# Fitting a nanobody to a helical patch on an importin domain

How does a binder cover a greasy patch when polar and charged groups lie all around it? That is the problem posed by this site on an importin N-terminal domain-containing protein from Digenea. Its helices present leucine, valine and isoleucine side chains, which favor burial, close to glutamine, glutamate, arginine and lysine, which need water or a polar partner. The binder is a 112-residue nanobody.

Target sequence: MDATAESVASAFAVVLGQEQGDRRLAEQRLTALEVLDSYPIVLANLTTDEQVAVGIRQLAAITLKQYVYNHWSETECPNFKPPQPSDEKPTTEL

Starting nanobody: EVQLVESGGGLVQAGGSLRLSCVASGITIEDNLIAWYRQPPGNERDWVATIFGEFIYYADSVKGRFTVSRDNAKNTLYLQMNSLEPEDTATYYCWDYFNNIWGQGTLVTVSS

Folding the sequences together gives this model.
């Protein structure tokens, strides 16, 4: 597991309560990691890594799903289209 | 809009029990990571418990005394607090990790 994946997994373990730690610091670390271009790949790798605890893998999977939803129009994956929410009008039609 | 509303706090004698509720709107509690925190008077917020899917985690100080449960039909999270001690006195909050939303809190006072 590379250093970025270890950092995400450690922070997730603290967020879940699986390991003791400073939860505020863990959240700060995740905020910094979320801006890395490798972040979605790291989440995908964590999701499928059988050496990683199931709770951390599930959190990685849901976090990746939200990441993809929030970034579907970005140029890094132009053919990828995440699911839309049920309300398809982001602005009012007044 | 995501909103969390805690209730069920009150005054209880040491050794007693209370059940707190956290009613959510704008999210589905079953699909999210929700945590209970508490803030003792004059202190920082301390983590109490987390529920995420089928996983439930507790702080060492509350293990065996507190139980988290969820009613998906009511979109409500519960914290059953048994064998209460004066050091459990705090304002109890629920917290939604993904949206970073806190409830208003409900005060629990445990008298000796």
């Amino acid at each position: 597991m590379d250093a970025t994946a270890e950092s995400v997994a450690s922070a997730f373990a603290v967020v879940l309560g699986q390991e003791q730690g400073d939860r505020r610091l863990a959240e700060q670390r995740l905020t910094a990691l979320e801006v890395l271009d490798s972040y979605p790949i790291v989440l995908a790798n964590l999701t499928t890594d059988e050496q990683v605890a199931v709770g951390i893998r599930q959190l990685a999977a849901i976090t990746l799903k939200q990441y993809v939803y929030n970034h579907w129009s970005e140029t890094e994956c132009p053919n990828f289209k995440p699911p839309q929410p049920s309300d398809e009008k982001p602005t009012t039609e007044l | 809009e995501v909103q969390l509303v805690e209730s069920g706090g009150g005054l209880v004698q040491a050794g007693g029990s209370l059940r707190l509720s956290c009613v959510a709107s704008g999210i589905t509690i079953e699909d999210n990571l929700i945590a209970w925190y508490r803030q003792p008077p004059g202190n920082e917020r301390d983590w109490v418990a987390t529920i995420f899917g089928e996983f439930i985690y507790y702080a060492d100080s509350v293990k065996g005394r507190f139980t988290v449960s969820r009613d998906n039909a009511k979109n409500t999270l519960y914290l059953q607090m048994n064998s209460l001690e004066p050091e459990d006195t705090a304002t109890y909050y629920c917290w939604d990790y993904f949206n970073n939303i806190w409830g208003q809190g409900t005060l629990v006072t445990v008298s000796s």

Every structure and binding verdict here comes from computation, not from experiment. Residues are numbered sequentially along each chain, without an antibody numbering scheme.

In the starting model, all three of the nanobody's binding loops (CDR1, CDR2 and CDR3) reach the target, as does its framework. Each variant changes only the nanobody and is compared with the parent sequence, the best design up to that point.

## 1. Gly53Leu

Gly53, in CDR2, has no side chain and makes no lasting contact with the target. One would expect the Gly53Leu variant to bind more tightly than the parent sequence.

The leucine reaches the target's Gln58 and Ile62, probably adding buried nonpolar surface where glycine offers none. The substitution is carried forward.

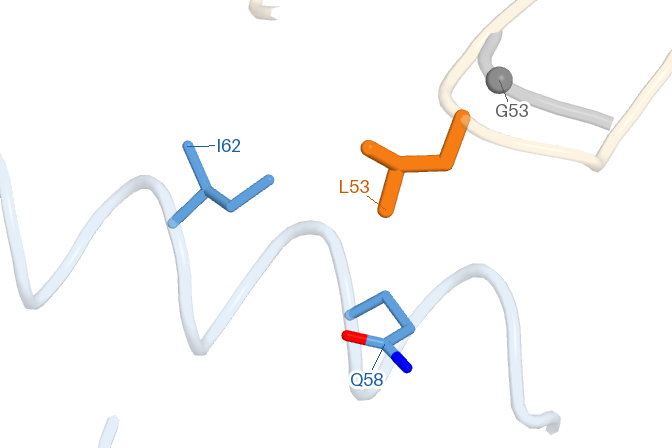
Gly53Leu beside target Gln58 and Ile62, with the old residue in gray, the new side chain in orange and target residues in blue. Here and below, any dashes link polar atoms that lie close in one sampled model; the discussion ignores those that don't recur across predictions.

## 2. Phe55Leu

Phe55, also in CDR2, lies against the target's Val54, Gly55 and Gln58. Swapped into the parent sequence, Phe55Leu boosts predicted binding.

Leucine retains only the Val54 contact, while the nanobody's Tyr97 gains one with target Leu59. The smaller side chain may let the rest of the interface settle more closely. It stays in the design.

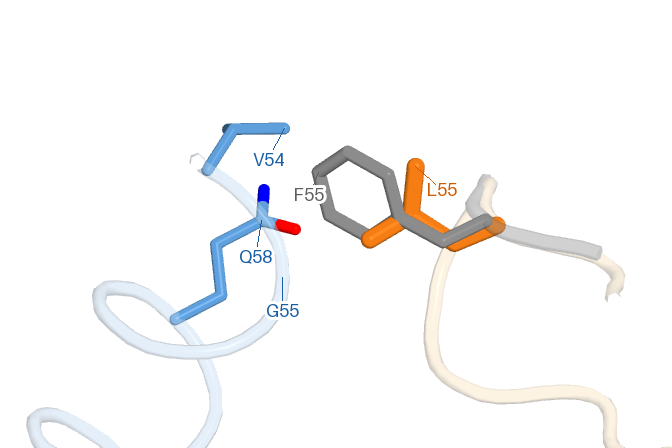
Phe55Leu with target Val54, Gly55 and Gln58.

## 3. Asp31Glu

Asp31, in CDR1, only grazes the target's Ile62. Basically, Asp31Glu leaves computed binding about where it is.

Glutamate has the same charge and slightly more reach, but it too merely brushes Ile62. The parent sequence keeps its aspartate.

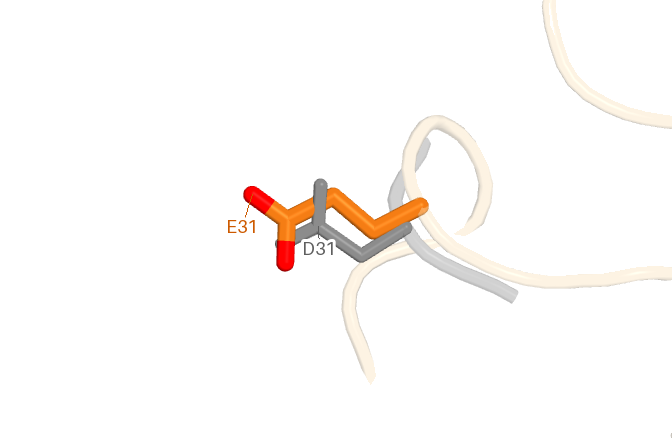
Asp31Glu, with no target residue near enough to be drawn.

## 4. Leu33Val + Tyr57Met

Let's talk about Leu33Val + Tyr57Met. Leu33, in CDR1, nestles against the target's Val15, Leu16 and Leu59, while Tyr57, in CDR2, covers target Leu16, Gly17 and Gln18. The pair is predicted to hurt binding badly.

The model cannot place this variant reliably, so there are no new contacts to read. Valine shortens one side chain and methionine removes a ring from the other, and either could be responsible. Neither is kept.

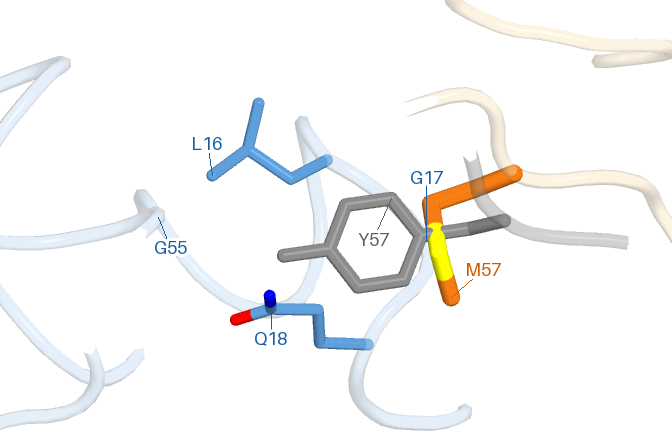
The Tyr57Met substitution with target Leu16, Gly17, Gln18 and Gly55.

## 5. Phe52Val + Trp95Lys

Phe52, in CDR2, sits among the target's Leu16, Gln58, Leu59 and Ile62, and Trp95, in CDR3, rests against target Glu27. One would expect the Phe52Val + Trp95Lys variant to bind far more weakly than the parent sequence.

No dependable binding arrangement emerges. Lysine could in principle pair with Glu27, but two large aromatic surfaces disappear at once, and their effects cannot be separated. The pair is dropped.

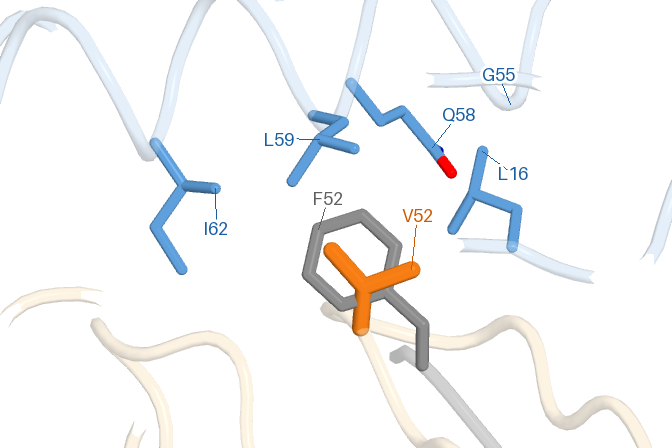
The Phe52Val substitution with target Leu16, Gly55, Gln58, Leu59 and Ile62.

## 6. Phe52Gln

Here Phe52 changes alone, giving up the ring that touches target Leu16, Gln58, Leu59 and Ile62. Placed in the parent sequence, Phe52Gln severely impairs modelled binding.

The nanobody's position becomes uncertain. A polar amide is probably a poor replacement among these mostly aliphatic neighbors, since burying it sheds water without assuring a new hydrogen bond. Phenylalanine stays.

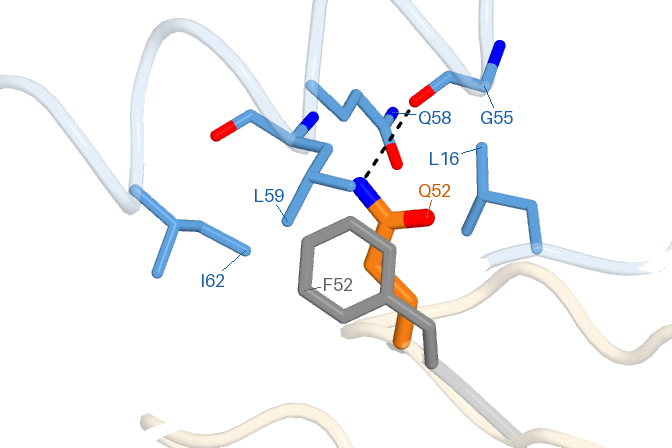
Phe52Gln with target Leu16, Gly55, Gln58, Leu59 and Ile62.

## 7. Phe98Thr

Phe98, in CDR3, lies along a target helix, meeting Leu59, Ile62, Thr63 and Gln66. In short, Phe98Thr pushes predicted binding sharply downward.

The computation yields no trustworthy complex. Threonine is short and partly polar, so it likely leaves bare much of the surface that the ring covers. The parent sequence is unchanged.

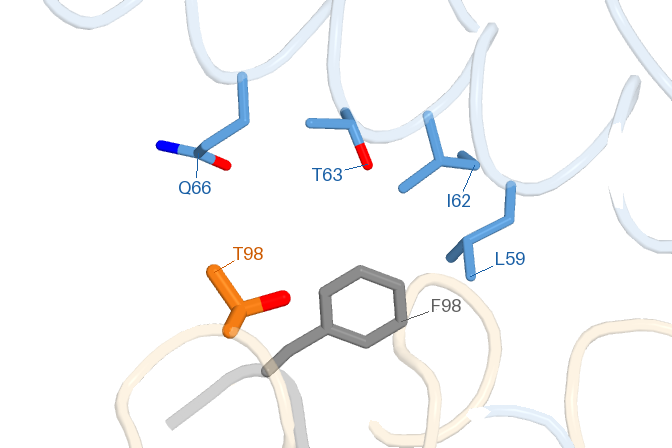
Phe98Thr with target Leu59, Ile62, Thr63 and Gln66.

## 8. Phe52Leu

Consider Phe52Leu, which sets an aliphatic side chain where the ring meets target Leu16, Gln58, Leu59 and Ile62. It hurts predicted binding.

Leucine touches the same residues, and the nanobody's Leu55 even picks up target Gln58, so the contacts alone do not explain the loss. The broader ring presumably fills the space better. The setback is milder than with glutamine, suggesting that nonpolar character and shape both matter. Phe52 is retained.

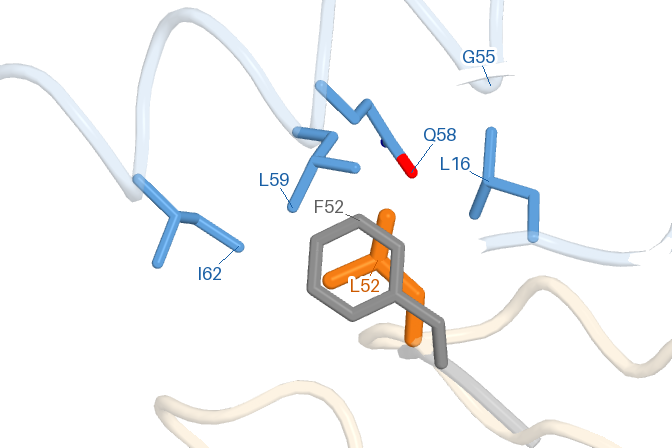
Phe52Leu with target Leu16, Gly55, Gln58, Leu59 and Ile62.

## 9. Leu33Trp

Leu33 fits against the target's Val15, Leu16 and Leu59, and tryptophan offers a much larger side chain in its place. One would expect the Leu33Trp variant to bind much more weakly than the parent sequence.

The model finds no convincing way to seat it. The indole ring may simply be too bulky for the space, and it is not adopted.

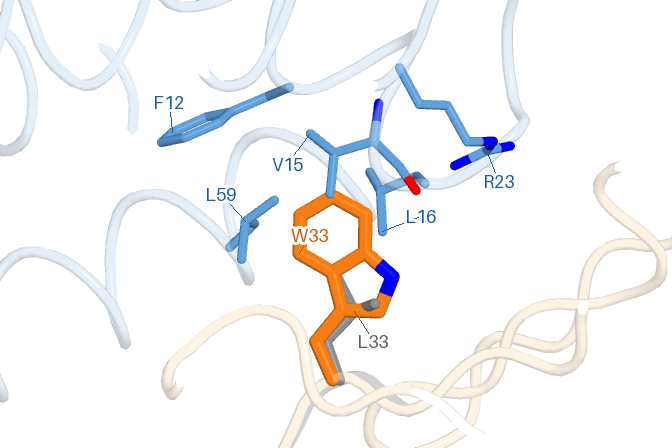
Leu33Trp overlaid on the parent's pose, with target Phe12, Val15, Leu16, Arg23 and Leu59.

## 10. Leu33Gly

Glycine removes the side chain through which Leu33 touches target Val15, Leu16 and Leu59. Swapped into the parent sequence, Leu33Gly greatly impairs computed binding.

Again the placement is unreliable. Glycine probably leaves a cavity against the hydrophobic patch, and it may also loosen the nanobody's backbone. Leucine remains.

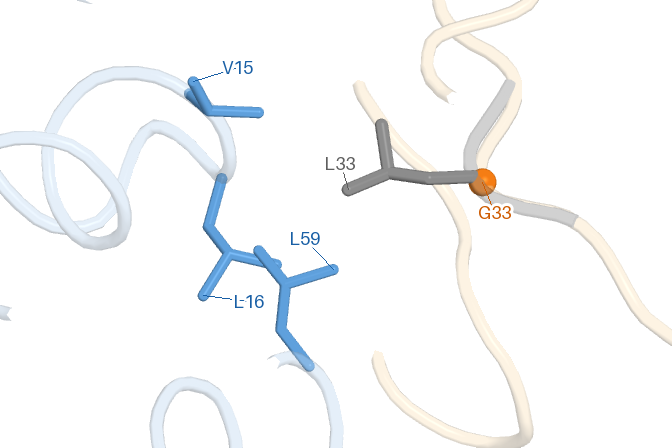
Leu33Gly overlaid on the parent's pose, with target Val15, Leu16 and Leu59.

## 11. Leu33Met

Methionine is nonpolar and close in size to Leu33, the residue facing target Val15, Leu16 and Leu59. Basically, Leu33Met sends predicted binding steeply downward.

With no well-defined complex to inspect, the reason must be inferred. Larger, smaller and similarly sized replacements all fare badly, which points to a need for leucine's compact, branched shape. Methionine is set aside.

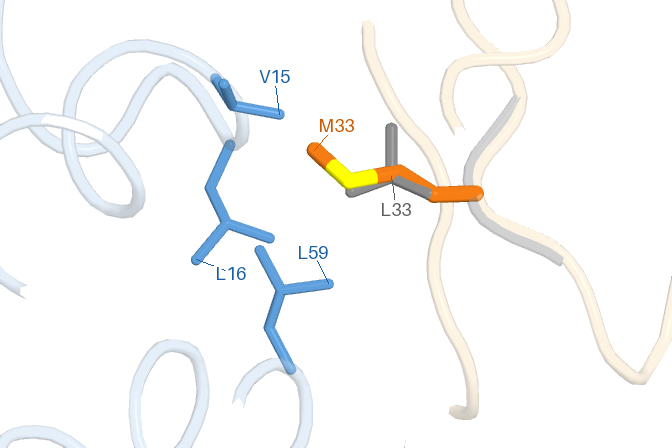
Leu33Met overlaid on the parent's pose, with target Val15, Leu16 and Leu59.

## 12. Ile56Thr

Let's talk about Ile56Thr, at a CDR2 position that has no consistent contact with the target. It helps binding in the model.

Threonine makes no lasting contact either, and the nanobody's Leu53 loses touch with target Ile62, so the contacts do not account for the gain. An indirect effect on the loop is possible, since threonine keeps isoleucine's branching while being more comfortable in water. Thr56 joins the parent sequence.

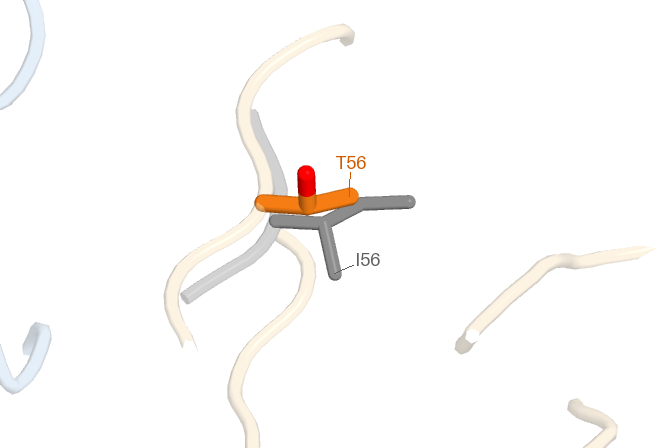
Ile56Thr, with no target residue within drawing range.

## 13. Asp31Glu + Asn32Ser

In CDR1, Asp31 skims the target's Ile62, and Asn32 has no persistent target partner. One would expect the Asp31Glu + Asn32Ser variant to bind more tightly than the parent sequence.

Glu31 now rests against Ile62 and forms a salt bridge with target Lys65, while Ser32 makes no regular contact. The bridge is a plausible source of the gain, yet Asp31Glu alone changed little in variant 3. Ser32, or the Thr56 acquired since, may help position the glutamate. The credit goes to the pair, and both are carried forward.

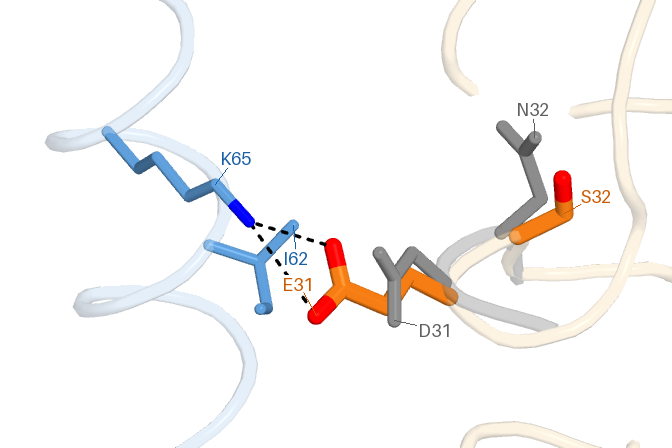
Asp31Glu + Asn32Ser with target Ile62 and Lys65.

## 14. Tyr97Asn

Tyr97, in CDR3, leans on the target's Val15 and Leu59. Introduced into the parent sequence, Tyr97Asn strongly impairs predicted binding.

Asparagine hydrogen-bonds to target Glu27, but the nanobody shifts and its Glu31 loses contact with target Ile62. The new bond apparently cannot repay the loss of the ring's hydrophobic contacts. Tyrosine is kept.

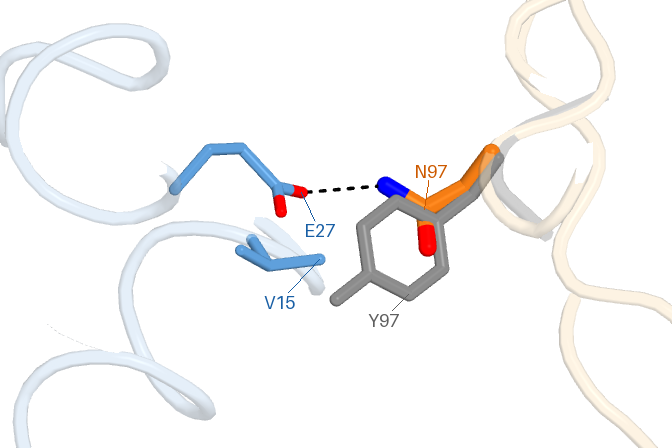
Tyr97Asn with target Val15 and Glu27, the old binder overlaid on the new pose.

## 15. Tyr57Arg

Tyr57 spreads over target Leu16 and the adjoining loop residues Gly17 and Gln18. Put simply, Tyr57Arg drives modelled binding far downward.

The nanobody no longer has a credible predicted position. A flat ring probably suits this stretch better than a flexible chain, as variant 4 also allows, and arginine adds a charge that none of these residues can balance. Tyr57 stays.

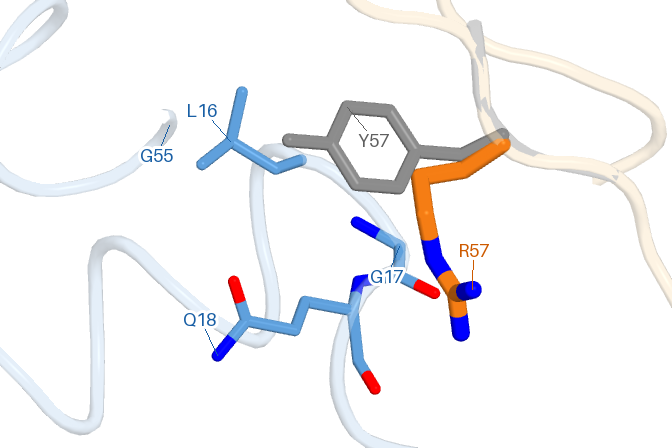
Tyr57Arg overlaid on the parent's pose, with target Leu16, Gly17, Gln18 and Gly55.

## 16. Tyr97Thr

Consider Tyr97Thr, which replaces the ring touching target Val15 and Leu59 with a short, branched side chain. It is predicted to hurt binding greatly.

The modelled complex is too uncertain to interpret. Like asparagine, threonine is small and polar, and it likely cannot span those hydrophobic residues. It is not carried forward.

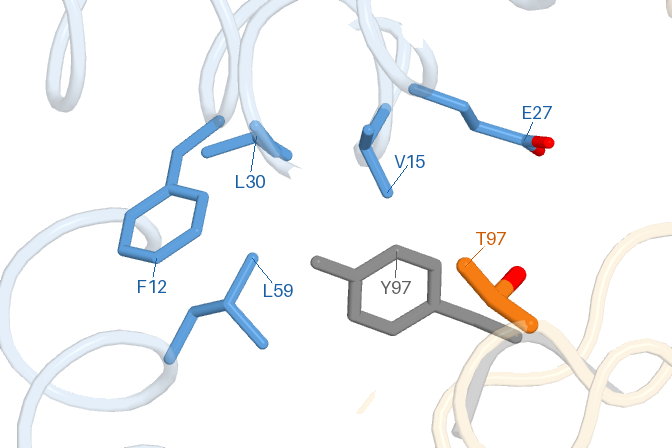
Tyr97Thr overlaid on the parent's pose, with target Phe12, Val15, Glu27, Leu30 and Leu59.

## The resulting design

The best design is variant 13, which carries Asp31Glu + Asn32Ser + Gly53Leu + Phe55Leu + Ile56Thr. It is predicted to bind far better than the starting nanobody, and its interface is modelled with confidence.

Final nanobody: EVQLVESGGGLVQAGGSLRLSCVASGITIEESLIAWYRQPPGNERDWVATIFLELTYYADSVKGRFTVSRDNAKNTLYLQMNSLEPEDTATYYCWDYFNNIWGQGTLVTVSS

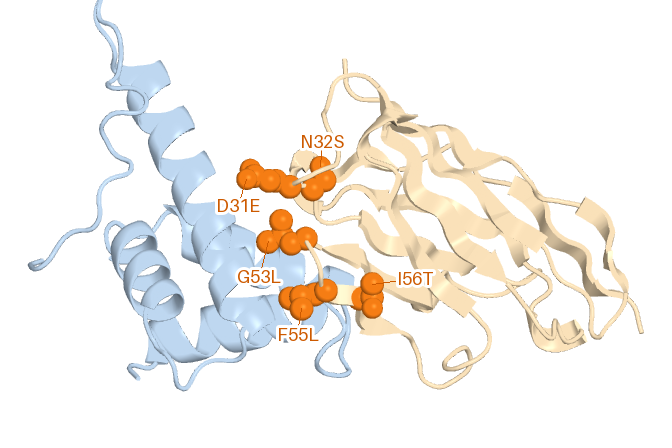
The whole final complex, with the target in pale blue, the nanobody in pale orange and side chains that differ from the start as orange spheres.

## What this target wants from a binder

The predictions favor a closely fitted hydrophobic core over the target's Val15, Leu16, Leu59 and Ile62. On the nanobody, that means leucine at 33 and aromatic rings at 52, 97 and 98, with Tyr57 covering the neighboring target loop.

Around this core, the nanobody's Tyr37 hydrogen-bonds to target Arg23, and its Thr50 to the backbone of target Leu16. Its Trp47 meets target Gly17 and Arg23, and its Trp95 meets target Glu27. None of these is varied alone, so their individual worth is untested.

The computed gains come from the margins. They favor nanobody leucines at 53 and 55, facing target Gln58 and Val54 respectively, threonine at 56, and Glu31 together with Ser32, the glutamate pairing with target Lys65.

The predictions argue against changing the size or shape of Leu33, and against trading the rings at 52, 57, 97 and 98 for smaller, polar or charged side chains, even when the trade brings a new hydrogen bond.